The target is an acetyltransferase (GNAT) family protein from Williamsia.

Target sequence: MPSAHGVVNPVSPRPSGHGPTTPNARVWVAHTPDQAVGMVCLTEYTRMPSPRTSAAGSWGYLGHLYVRPEYRGVGIGARLVDCLLHNAEVRGYRKVILSPSELSMPLYSRHGFTRDNDVMVRRL

Starting nanobody (VHH), numbered sequentially along the chain: EVQLVESGGGLVQAGESLRLSCAASGSSISIFLGGWYRQPPGKQREGVAAITADGSTEYAESVKGRFAISKANAKNTVYLQMNSLRPEDTAVYYCKVIDIYGTYWGQGTQVTVSS

Every structure and binding outcome here comes from computation, and none has been measured.

## Design 1: A53S

Following A53S in CDR2, the binder is predicted to bind about as strongly as before. The alanine rests against target P10, while the more polar serine finds no steady partner. The salt bridge from binder K96 to target D82 also disappears, at no apparent cost. The starting sequence remains the baseline.

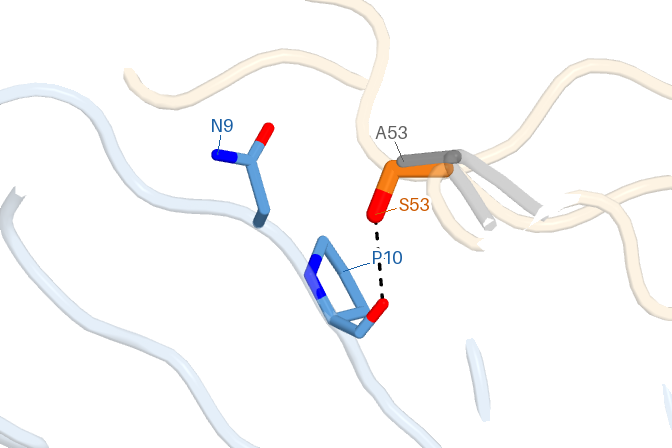
A53S beside target N9 and P10, with the old side chain in gray, the new one in orange and target residues in blue. These views use one predicted model apiece and draw its polar contacts as dashes; the description keeps to bonds found in a majority of the models.

## Design 2: D54H and I98K

The D54H and I98K swaps seem to hurt predicted binding badly. In the baseline, CDR2's D54 hydrogen-bonds to target S12, and CDR3's I98 lies against R79, D82 and C83 on a target helix. The variant has no reliable pose. Putting lysine's positive charge into a packed site beside an arginine is a plausible problem, but either swap could be responsible.

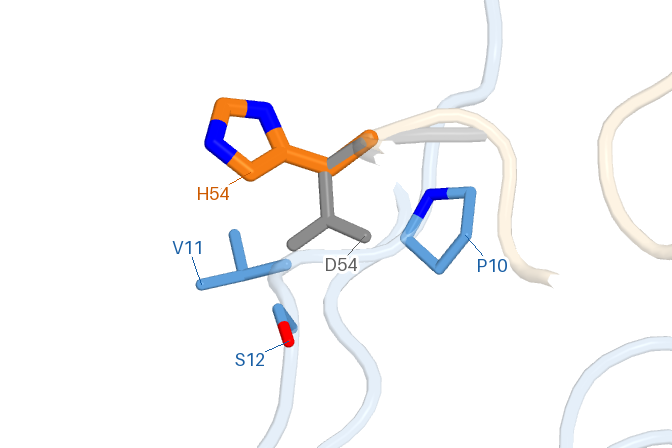
D54H near target P10, V11 and S12, with the variant overlaid on the baseline pose.

## Design 3: L33F and A50G

Here's what L33F and A50G do to this binder: they lower its predicted affinity. L33 in CDR1 fits against target C83 and H86, while A50 in CDR2 only grazes target H86 and V90. The variant cannot be placed with confidence, so the cause is uncertain. Phenylalanine may crowd the helix, or glycine may loosen the binder's backbone.

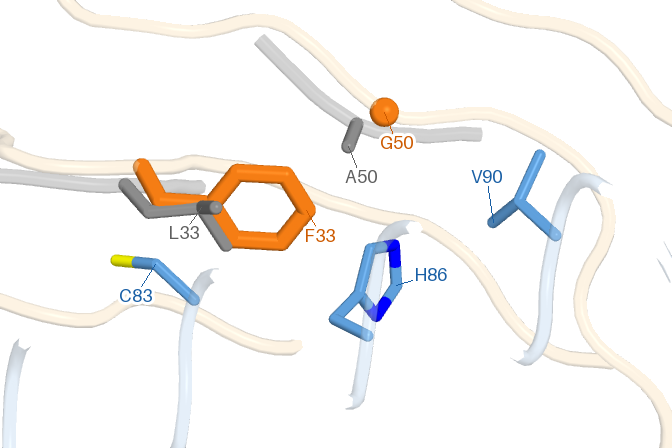
L33F and A50G with target C83, H86 and V90.

## Design 4: G35Q and A53H

If the binder is given G35Q and A53H, it is expected to bind far worse. G35 in CDR1 sits just within reach of target H86, and binder A53 meets target P10. Both swaps put much larger side chains where there may be little room. No dependable pose emerges to show whether either one clashes.

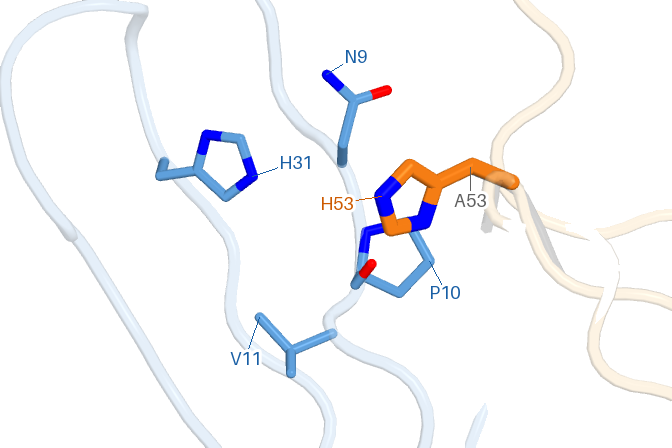
A53H overlaid on the baseline pose, near target N9, P10, V11 and H31.

## Design 5: F32N and I98K

Following F32N and I98K, modelled binding is much weaker. The F32 ring in CDR1 normally nestles between the target's N9–P10 loop segment and its helix residues R79, L80 and C83. Binder I98 covers an adjoining part of that helix. Making both positions polar probably strips away important hydrophobic packing, although the variant's placement is too uncertain to confirm it.

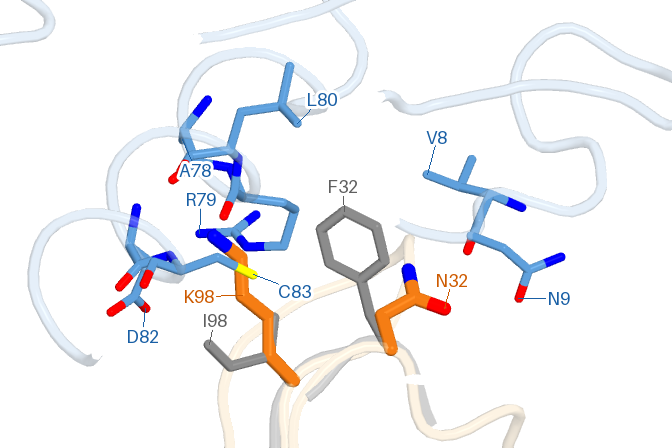
F32N and I98K overlaid on the baseline pose, with target residues including N9, R79, L80, D82 and C83.

## Design 6: F32V

The F32V swap seems to hurt, with lower computed affinity and no trustworthy pose. This time binder position 32 changes alone. Valine is still hydrophobic, so greasiness is apparently not enough. Its short, branched side chain probably cannot span the target's loop and helix as the phenyl ring does.

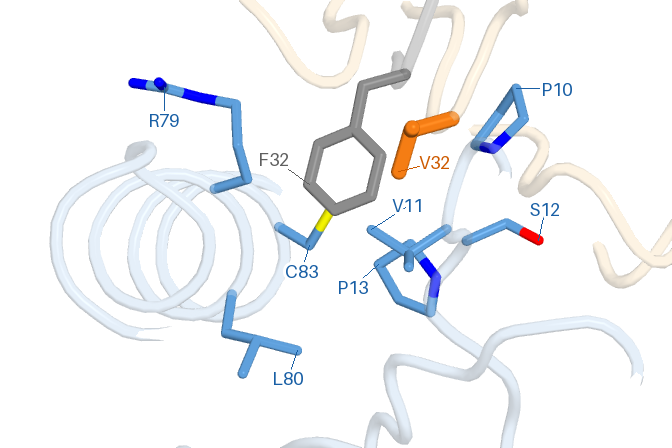
F32V with target loop residues P10 to P13 and helix residues R79, L80 and C83.

## Design 7: Y59F and I100L

Here's what Y59F and I100L do: they leave predicted affinity about where it was. Position 59 in CDR2 only brushes target V90 with either ring. In CDR3, I100 leans on target V8, whereas leucine makes glancing contacts with target G6, V8, I76 and R79. That packing against V8 looks dispensable, and neither swap is kept.

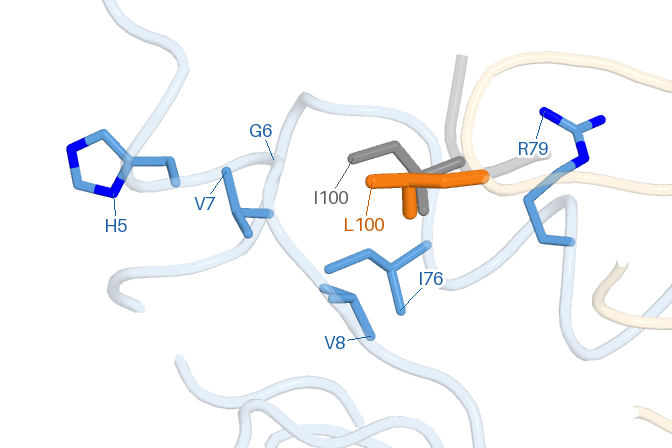
I100L among target H5 to V8, I76 and R79.

## Design 8: S30F

Given S30F in CDR1, the binder is expected to bind the target worse. The serine hardly reaches target N9, and the phenylalanine variant has no well-defined binding position. So light an original contact explains little, though a bulky ring may simply not fit beside the target loop.

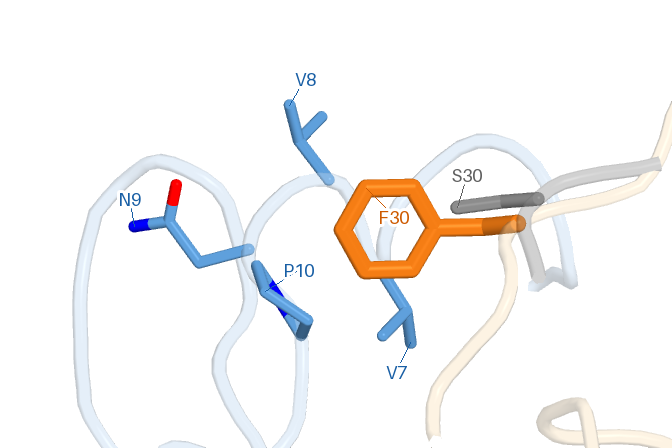
S30F beside target V7, V8, N9 and P10.

## Design 9: Y59F

Following Y59F alone, predicted binding is about as strong as before. Tyrosine and phenylalanine both skim target V90, which suggests that the hydroxyl contributes little to the interface. The baseline keeps its tyrosine.

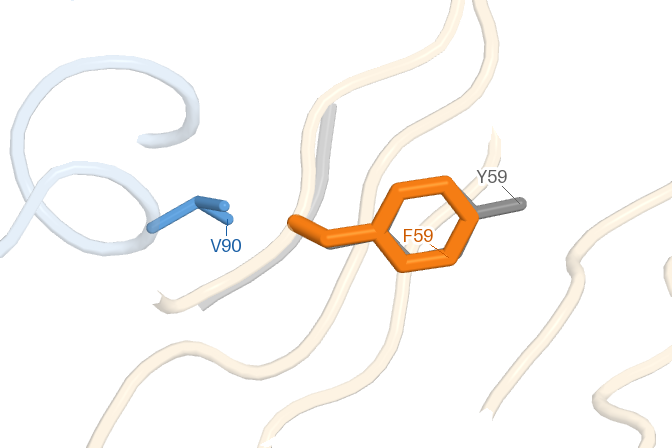
Y59F next to target V90.

## Design 10: F32Q and A53V

The F32Q and A53V pair seems to hurt a great deal in the predictions, leaving no convincing pose. Glutamine replaces the ring between the target's loop and helix with a flexible polar chain, while valine adds bulk where binder A53 meets target P10. The result fits the other losses of F32, but A53V may share the blame.

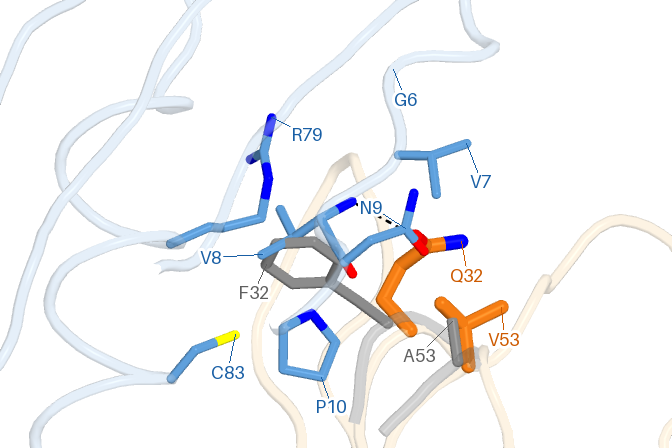
F32Q and A53V with target G6 to P10, R79 and C83.

## Design 11: D99F and G102Y

Here's what D99F and G102Y in CDR3 do: they keep computed affinity roughly unchanged. Both positions stay at the fringe of target R79. Nearby, binder Y101 gains packing against target V74 and I76 and a backbone hydrogen bond to R79, while binder E58 loses its packing against target V90. The added contacts bring no net benefit, so the baseline stands.

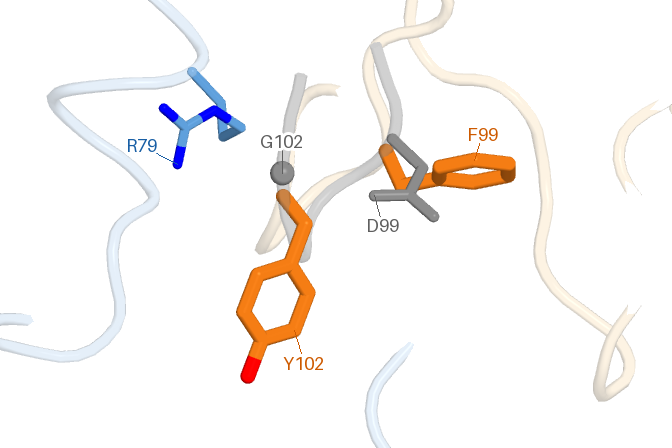
D99F and G102Y around target R79.

## Design 12: T103A

If the binder is given T103A in CDR3, it is predicted to bind much the same. Threonine touches target D82 and hydrogen-bonds to it, whereas alanine scarcely reaches it. Binder K96 loses its salt bridge to D82 as well. These polar links appear expendable, perhaps because water can replace them. The swap is not carried forward.

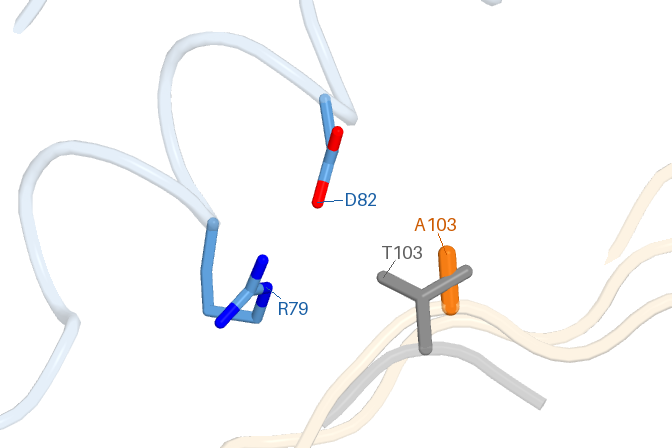
T103A near target R79 and D82.

## Design 13: Y59F and I98V

Following Y59F and I98V, the binder is predicted to bind more weakly, and its pose becomes uncertain. Y59F alone is neutral on this baseline, which points to I98V. Valine is just one carbon smaller than isoleucine, so the fit against target R79, D82 and C83 seems sensitive to even a small loss of volume.

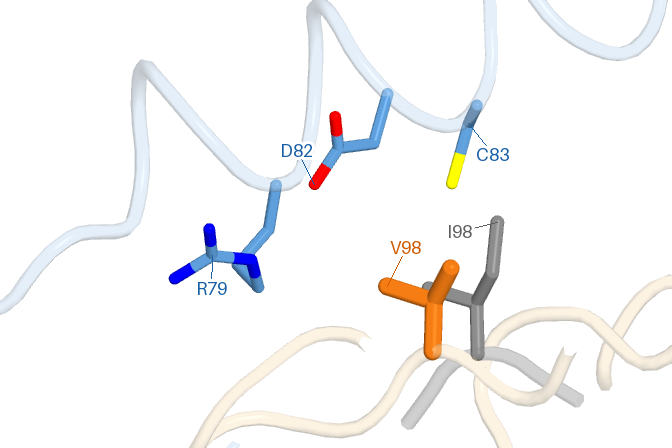
I98V with target R79, D82 and C83.

## Design 14: E58D and T103P

The E58D and T103P swaps seem to help, raising predicted affinity. In CDR2, the shorter D58 keeps the salt bridges to target R26 and R91, gives up packing against V90 and adds a hydrogen bond to N87. Binder P103 still sits against target D82, without threonine's hydrogen bond. Elsewhere, binder I100 gains a backbone hydrogen bond to target R79, and binder K96 loses its salt bridge.

Aspartate may fit the basic patch better, and proline may steady CDR3, but their effects cannot be separated. Both enter the new baseline.

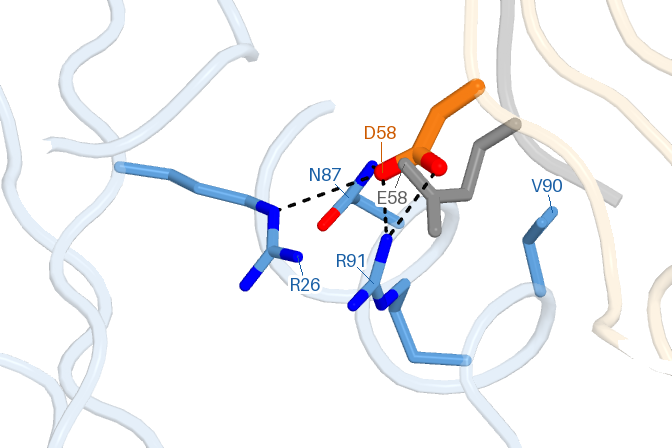
E58D among target R26, N87, V90 and R91.

## Design 15: Y59D and G102P

Here's what Y59D and G102P do to the new baseline: they sharply lower its predicted affinity. Binder Y59 and G102 have only marginal contact with target V90 and R79, respectively, and the variant yields no credible pose, so contacts do not explain the drop. Losing the ring could unsettle CDR2, or a proline directly before P103 could distort CDR3.

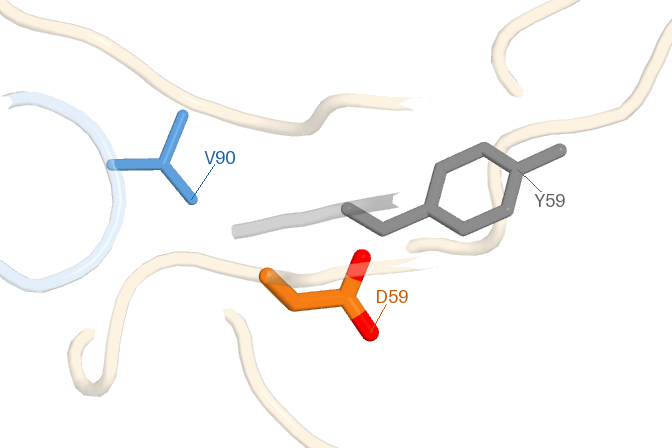
Y59D next to target V90.

## Design 16: D99N

If the binder is given D99N in CDR3, it is expected to bind better. Aspartate and asparagine both make only faint contact with target R79, so the contacts offer no explanation. Removing a negative charge while keeping a similar shape might favor the loop's bound conformation. Charge removal alone may not suffice, since D99F with G102Y is neutral on the earlier baseline. D99N is carried forward.

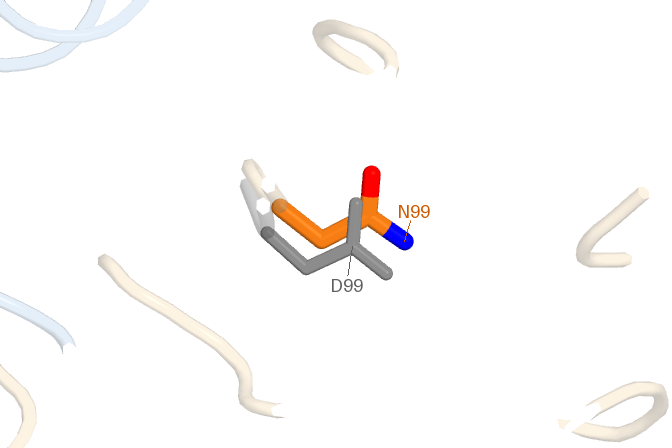
D99N with the old binder overlaid on the new pose and no target residue close enough to draw.

## Design 17: I100L

Following I100L, modelled binding is essentially as strong as before. In this baseline, binder I100 rests on target I76, while leucine meets target P2 instead. Both retain the backbone hydrogen bond to target R79. As in design 7, the position seems to accept either hydrophobic shape, and isoleucine stays.

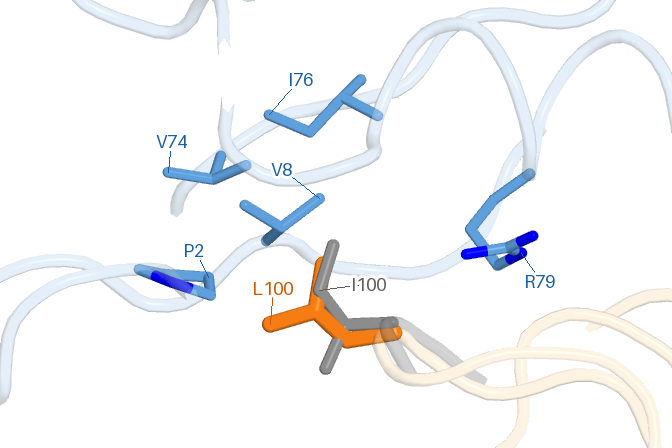
I100L with target P2, V8, V74, I76 and R79.

## Design 18: A53S and Y101R

The A53S and Y101R swaps seem to help predicted binding, and both are kept. Binder A53 now only grazes target P10, whereas S53 settles against target G6 and hydrogen-bonds to the V7 backbone through both its own backbone and its hydroxyl. Binder F32 also gains packing against target A4. In CDR3, position 101 stays in slight contact with target R79.

The serine's hydrogen bonds are an attractive explanation. However, A53S alone is neutral in design 1, so any benefit from it probably depends on the intervening swaps or on Y101R, which may also contribute in its own right.

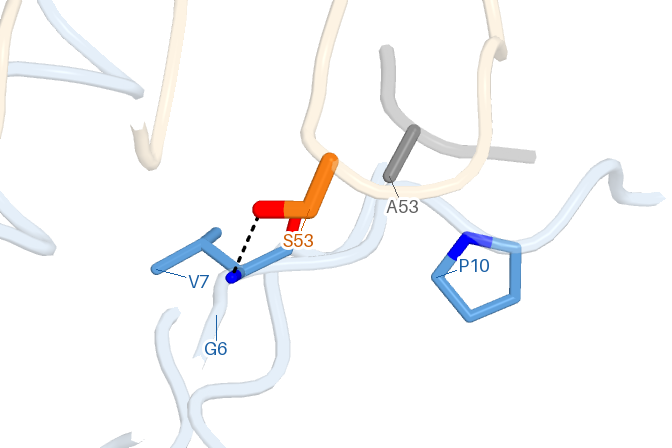
A53S with target G6, V7 and P10.

## What this target wants

The best design is design 18, which carries A53S, E58D, D99N, Y101R and T103P. It has a confidently modelled interface and is predicted to bind far better than the starting nanobody.

Final sequence: EVQLVESGGGLVQAGESLRLSCAASGSSISIFLGGWYRQPPGKQREGVAAITSDGSTDYAESVKGRFAISKANAKNTVYLQMNSLRPEDTAVYYCKVINIRGPYWGQGTQVTVSS

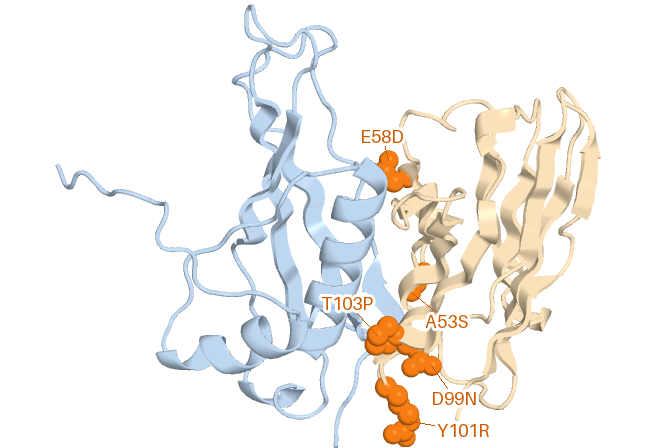
The whole final complex, with the target in pale blue, the binder in pale orange and side chains that differ from the start as orange spheres.

The predictions favor hydrophobic packing along the target helix around R79, D82, C83 and H86. The clearest preferences on the binder are a large ring at F32 and the full bulk of isoleucine at 98, with L33 alongside. Framework residues Y37 and A49 hydrogen-bond to target H86, and Y37 also to E89, though neither is varied here.

Around that core, the favored binder has a short acid at 58 facing target R26, N87 and R91. It also has small polar residues at 30, 53 and 56 that hydrogen-bond to the backbone of the target's N-terminal stretch. In CDR3, the predictions prefer asparagine to aspartate at 99, allow isoleucine or leucine at 100, and accommodate R101 and P103. Polar bonds to target D82 appear optional.

The predictions argue against shrinking binder F32 or I98, making either polar, or placing a bulky ring at 30. Extra bulk at 33, 35 or 53, glycine at 50, histidine at 54, aspartate at 59 and proline at 102 also deserve caution, although each appears only in a paired swap.